Minibinder variants against small ribosomal subunit protein bS6

The target is small ribosomal subunit protein bS6 from Bacillota.

Target sequence: MNKYEGVFILFPNLEEEVRNAELDKLKKIIADYEGTVENVDEWGQKRLAYEIKKTKEGYYTIINFTAKPEVVKELERVCGINEKMLRHMIIRDEK

Starting binder sequence: GIVNIEILGKKFRFDANEDPEGRAELLKVAKSASPEDAKEAIRTLSRAGLSPAQVRAAVLKLLQ

Predicted structure:
């Protein structure tokens, strides 16, 4: 079990229900692999430093979780094929 | 601590805590690298002693 921090950036102006469903998918993957979501910090809509996919804003969510490394691989896969996801990065907390 | 890493054929060796310009240049190059190389750049900085807040800032810089 390792500690991770994931930064997930979704397209701006998604309806709240749609956005919550996408975030819930990530949480469910963590739970299904017996991981634990430690914290979810929704920073909300923020301006990007440069345009990504013709948008200059994104919706930022930080998720801190404890999981096995295989969970990270599944999260990366799901995020990579998600058309509502602008960017993501999951980093192991090395403390 | 000392960062010693090669990304896109460029070698980086610097003290992560005392060289903010070295950190910035590493992240600038990492932004054009593969996702795996970009993550390794972040992990290398973290292992070299950057705080959790500094690591998050580095991740955000790569994602912008």
């Amino acid at each position: 079990m390792n500690k991770y921090e994931g930064v997930f950036i979704l397209f701006p102006n998604l309806e709240e229900e749609v956005r919550n469903a996408e975030l819930d998918k990530l949480k469910k993957i963590i739970a299904d692999y017996e991981g634990t979501v430690e914290n979810v910090d929704e920073w909300g809509q923020k301006r990007l430093a440069y345009e990504i996919k013709k948008t200059k804003e994104g919706y930022y969510t930080i998720i801190n979780f404890t999981a096995k490394p295989e969970v990270v691989k599944e999260l990366e896969r799901v995020c990579g094929i998600n058309e509502k996801m602008l960017r993501h990065m999951i980093i192991r907390d090395e403390k | 601590g000392i960062v010693n890493i090669e990304i896109l054929g460029k070698k980086f060796r610097f003290d992560a805590n005392e060289d903010p310009e070295g950190r910035a240049e590493l992240l600038k190059v990492a932004k054009s690298a593969s996702p795996e190389d970009a993550k390794e750049a972040i992990r290398t900085l973290s292992r070299a002693g950057l705080s959790p807040a500094q690591v998050r800032a580095a991740v955000l810089k790569l994602l912008q």

All structures and changes in binding described here are computed predictions, and none has been checked by measurement.

1. The first mutant, V59M in binder helix 3, is predicted to strengthen binding. Valine rests against V7 and M89 on the target's strands, and methionine keeps both while also reaching target I91. The longer, flexible side chain probably covers this hydrophobic patch more fully. Elsewhere, binder R43 gains contact with target I91, and binder Q64 forms a hydrogen bond to target Y60. This mutant becomes the parent sequence.

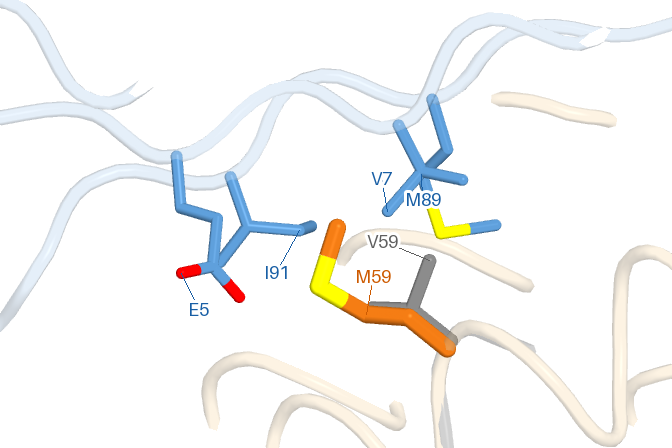
V59M beside target E5, V7, M89 and I91, with the old side chain in gray, the new one in orange and target residues in blue. These views use one predicted model apiece and draw its polar contacts as dashes; a bond that most other predictions lack is treated as absent in the text.

2. K31W and K39D together give a large predicted loss. In the parent sequence, K31 in helix 1 lies against target Y50, while K39 in helix 2 forms a salt bridge with target E76 and touches target M89 and I91. The mutant cannot be placed reliably on the target. Aspartate may repel E76, but its effect cannot be separated from that of the bulky tryptophan. Neither swap is kept.

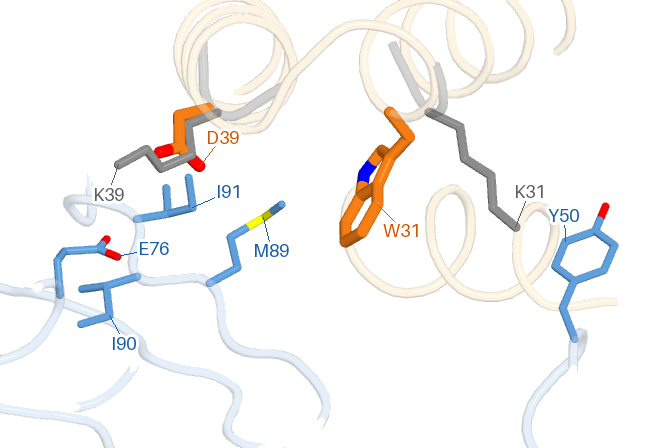
K31W and K39D overlaid on the parent's pose, with target Y50, E76, M89 and I91.

3. R56I, in helix 3, is predicted to weaken binding sharply and is dropped. The arginine pairs with target E5 and lies along target W43 and I62, using both its charged tip and its long stem. The mutant has no dependable bound model, but a short, uncharged isoleucine cannot form that salt bridge, which may account for the loss.

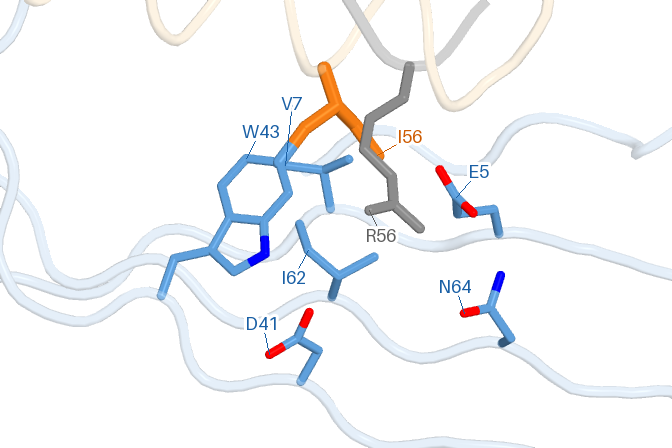
R56I with target E5, W43, I62 and nearby residues.

4. With L60S, predicted affinity is much lower, so the parent sequence stands. This helix 3 leucine sits among target V7, W43 and Y60, a nonpolar and largely aromatic surface. How the mutant would dock is uncertain, but serine is probably too small and polar to cover those side chains.

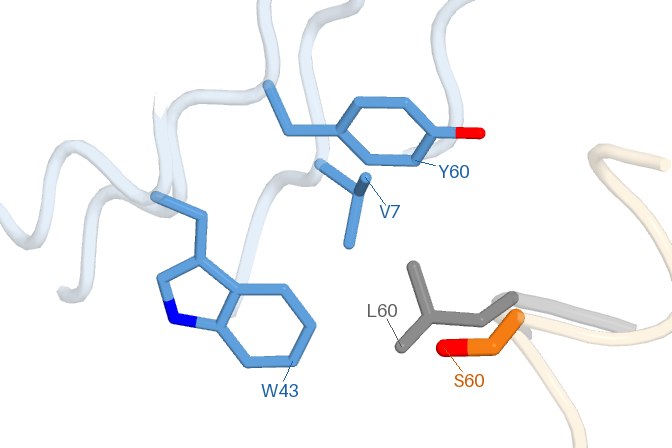
L60S overlaid on the parent's pose, with target V7, W43 and Y60.

5. The pair R23I and S46R leaves predicted binding about the same. Position 23, in helix 1, makes no lasting contact with the target as either residue. In helix 2, S46 touches target E94, whereas arginine forms a salt bridge with target D93 and leans on target K95. The new charge pair brings no evident net benefit, perhaps because water competes for these loop charges. Neither swap carries forward.

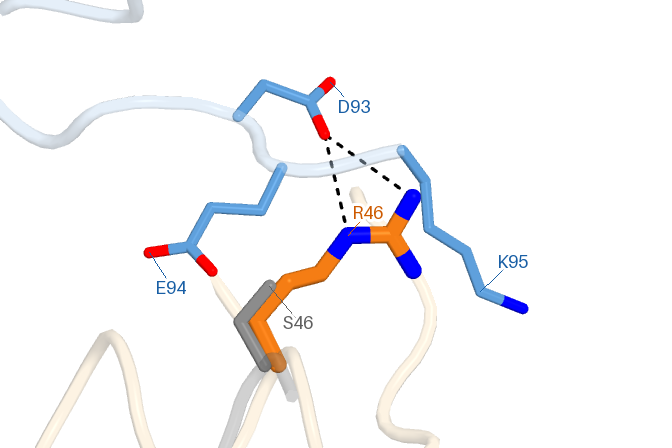
S46R beside target D93, E94 and K95.

6. A mutant carrying R43E and L62Y comes out far behind in the prediction and is set aside. R43, in helix 2, touches target I91 and pairs with target E94, although it also sits near the like charge of target R92. L62, in helix 3, contacts target M89. With no trustworthy placement for the mutant, repulsion between glutamate and E94 and crowding by tyrosine both remain possible causes.

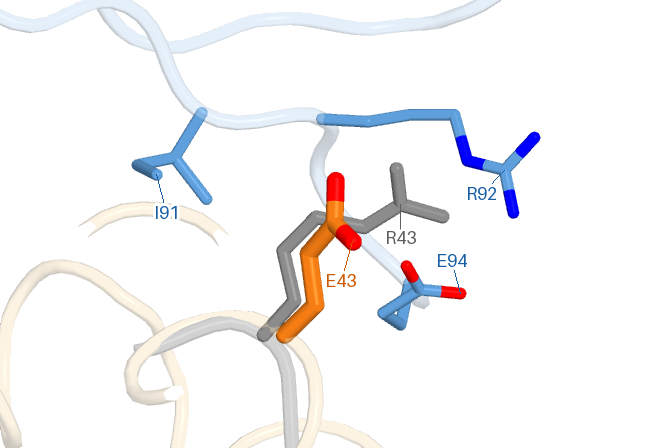
R43E overlaid on the parent's pose, with target I91, R92 and E94.

7. M59R is predicted to destabilize the complex greatly. Methionine here covers target V7, M89 and I91, and the arginine mutant has no well-defined binding position. Arginine is also long and flexible, so the likely problem is the cost of burying a charge against a hydrophobic patch. M59 stays.

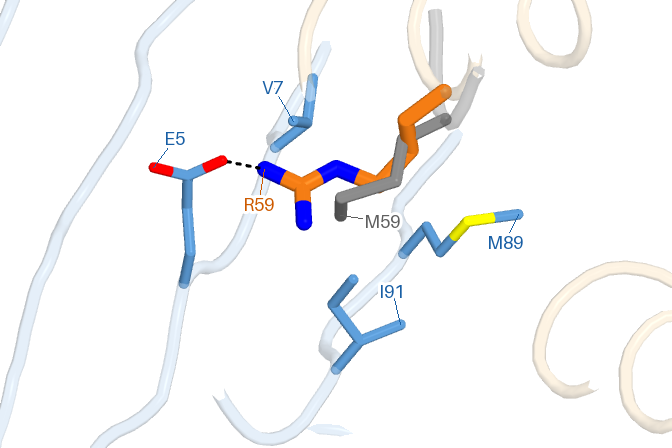
M59R with target E5, V7, M89 and I91.

8. Two helix 2 swaps, K39V and R43W, produce a large predicted loss and are not kept. The parent's K39 and R43 form salt bridges with target E76 and E94, respectively, and both touch target I91. The mutant's contacts cannot be assigned with confidence. Removing both positive charges plausibly costs more than hydrophobic side chains can repay, though the share of each swap is unknown.

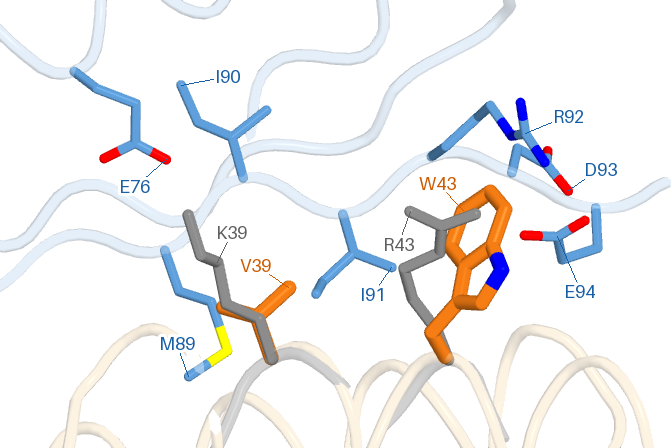
K39V and R43W overlaid on the parent's pose, with target E76 and M89 through E94.

9. Predicted affinity is far lower for R47E, and the parent sequence is unchanged. R47, in helix 2, lies against E94 in a target loop. No reliable complex emerges for the mutant, but reversing the charge would put an acid next to an acid, so repulsion is a reasonable explanation.

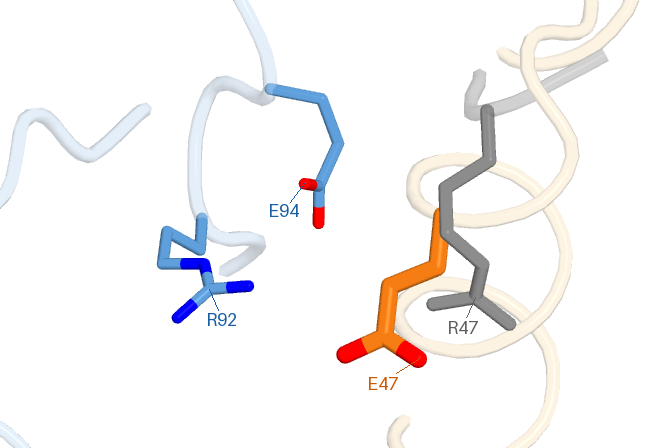
R47E overlaid on the parent's pose, with target R92 and E94.

10. I42V, in helix 2, comes out ahead in the prediction. Isoleucine contacts target I91, while valine, although smaller, contacts both M89 and I91 of the target. Trimming the side chain while keeping it branched and nonpolar may let the helix settle more closely against this strand. V42 joins M59 in the parent sequence.

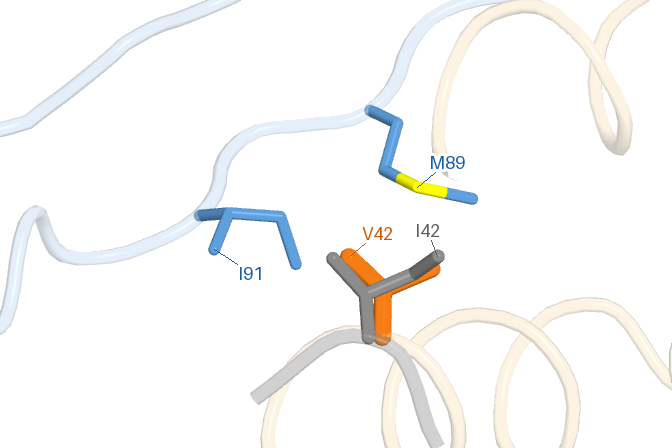
I42V beside target M89 and I91.

11. P52K and L60I, both in helix 3, are together predicted to stabilize the complex. Proline only grazes target D93, whereas lysine forms a salt bridge with it. In the current parent, L60 meets target W43 and Y60, and isoleucine keeps these and adds target V7. Binder Q64 also gains contact with target A49, while binder L63 loses a backbone hydrogen bond to target R87. The benefit could come from the charge pair, the hydrophobic fit or both, and both swaps carry forward.

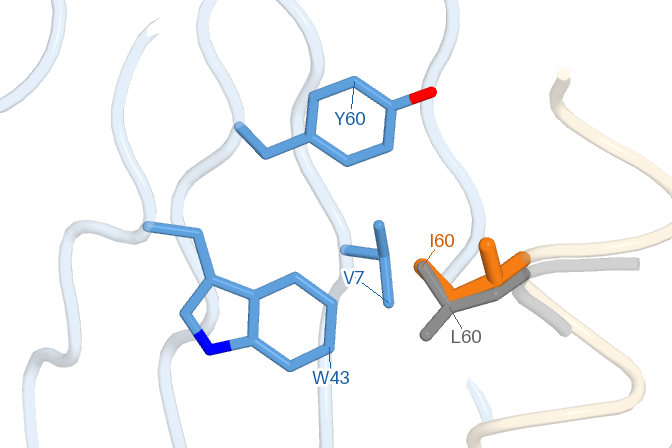
L60I with target V7, W43 and Y60.

12. L62S makes no appreciable difference to predicted affinity. The helix 3 leucine rests on target M89, which serine hardly reaches, and binder Q64 loses its contact with target A49. Position 62 therefore seems to contribute little, perhaps because binder V42, M59 and L63 also cover M89. The parent sequence keeps L62.

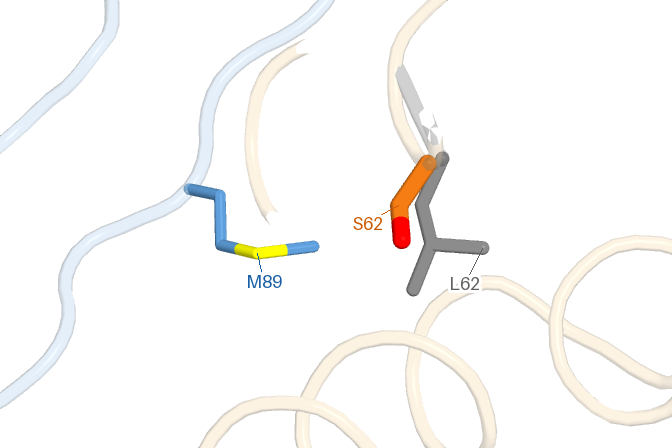
L62S beside target M89.

13. The swap M59L is predicted to weaken binding substantially. Leucine still meets target V7, M89 and I91 but lacks methionine's contact with target E5. Binder V42, L63 and Q64 lose contact with target M89, H88 and A49, respectively. New contacts in helix 2, including a salt bridge from binder R43 to target E94, do not compensate. A branched side chain may seat the helices differently, which would also fit methionine's advantage over valine. M59 is retained.

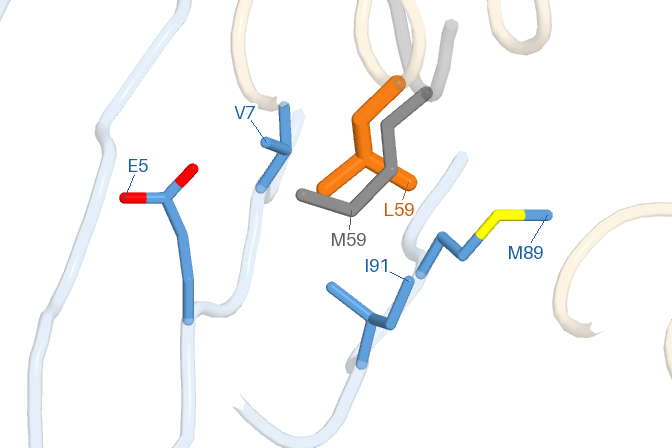
M59L with target E5, V7, M89 and I91.

14. L63F, at the end of helix 3, brings a large predicted loss and is dropped. Leucine nestles among target V7, I9, R87, H88 and M89. Phenylalanine keeps most of these and gains a main-chain hydrogen bond with target A49, but loses H88. Binder K31 and Q64 also part from target Y50 and A49, while binder K39 and R56 gain contact with target M89 and E5. The ring may be too bulky for this site, although these mixed changes do not clearly explain so large an effect.

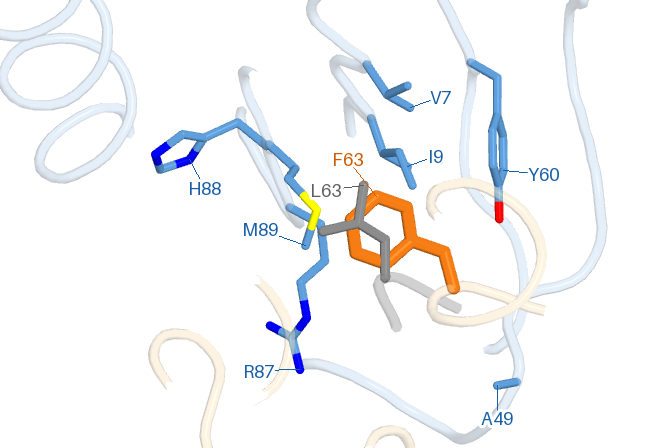
L63F among target V7, I9, A49, R87, H88 and M89.

15. Combining A38Q with K52N gives a predicted gain. In helix 2, alanine only brushes target M89, and glutamine is similarly light on target R87 and M89. At binder position 52, the salt bridge to target D93 gives way to hydrogen bonds with both D93 and K95 of the target. A neutral amide may suit a loop that carries both charges. Binder K39 also gains contact with target M89 and I91, while binder R43 comes near the like charge of target R92. Neither swap is tested alone, and both enter the parent sequence.

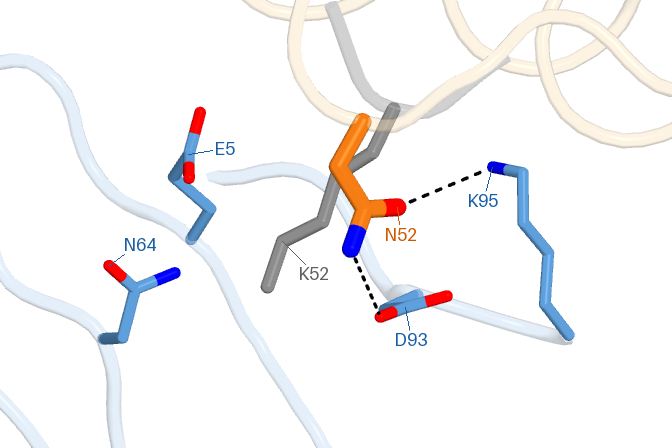
K52N with target E5, N64, D93 and K95.

16. R56K with Q64F falls far behind the parent sequence in the prediction, and neither is kept. Binder R56 pairs with target E5 and lies along target W43 and I62. Q64, at the binder's C-terminus, touches target L48 and shares a main-chain hydrogen bond with target A49. The mutant's placement is unresolved. Lysine keeps the charge but may lack arginine's reach, and phenylalanine may fit poorly by the target loop, so either could be responsible.

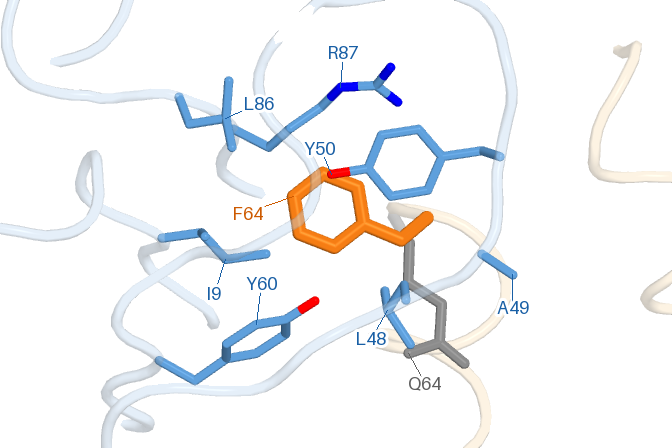
Q64F with target L48, A49, Y50, Y60 and nearby residues.

The best design overall is mutant 15, which carries A38Q, I42V, P52N, V59M and L60I relative to the start. Its predicted affinity is much higher than that of the starting binder, and its interface is modelled with confidence.

Final binder sequence: GIVNIEILGKKFRFDANEDPEGRAELLKVAKSASPEDQKEAVRTLSRAGLSNAQVRAAMIKLLQ

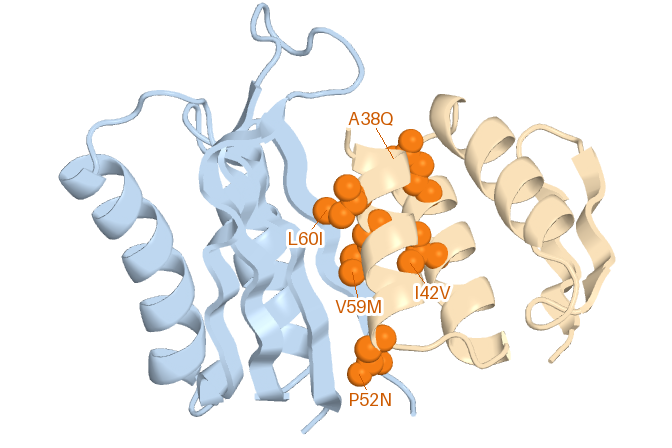
The whole final complex, with the target in pale blue, the binder in pale orange and side chains that differ from the start as orange spheres.

The predictions favor a closely fitted hydrophobic center over the target's strands. Binder M59 and V42 cover target M89 and I91, binder I60 meets target V7, W43 and Y60, and binder L63 sits by target I9 and R87 through M89. Shape matters along with hydrophobicity: the preferred side chains are an unbranched methionine at 59, a small valine at 42, an aliphatic residue at 60 and leucine at 63.

Around this center, the predictions favor positive side chains facing the target's acids, with binder R56 at target E5, binder K39 at target E76, and binder R43 and R47 at target E94. Single swaps support this at 56 and 47, while the evidence at 39 and 43 comes only from double mutants, as does the case for asparagine at 52 beside target D93 and K95. Binder positions 23 and 46 appear more tolerant, and 62 accepts serine. The changes to avoid are an acid facing target E94, loss of the arginine at 56, a charged or branched residue at 59, a small polar residue at 60 and an aromatic ring at 63.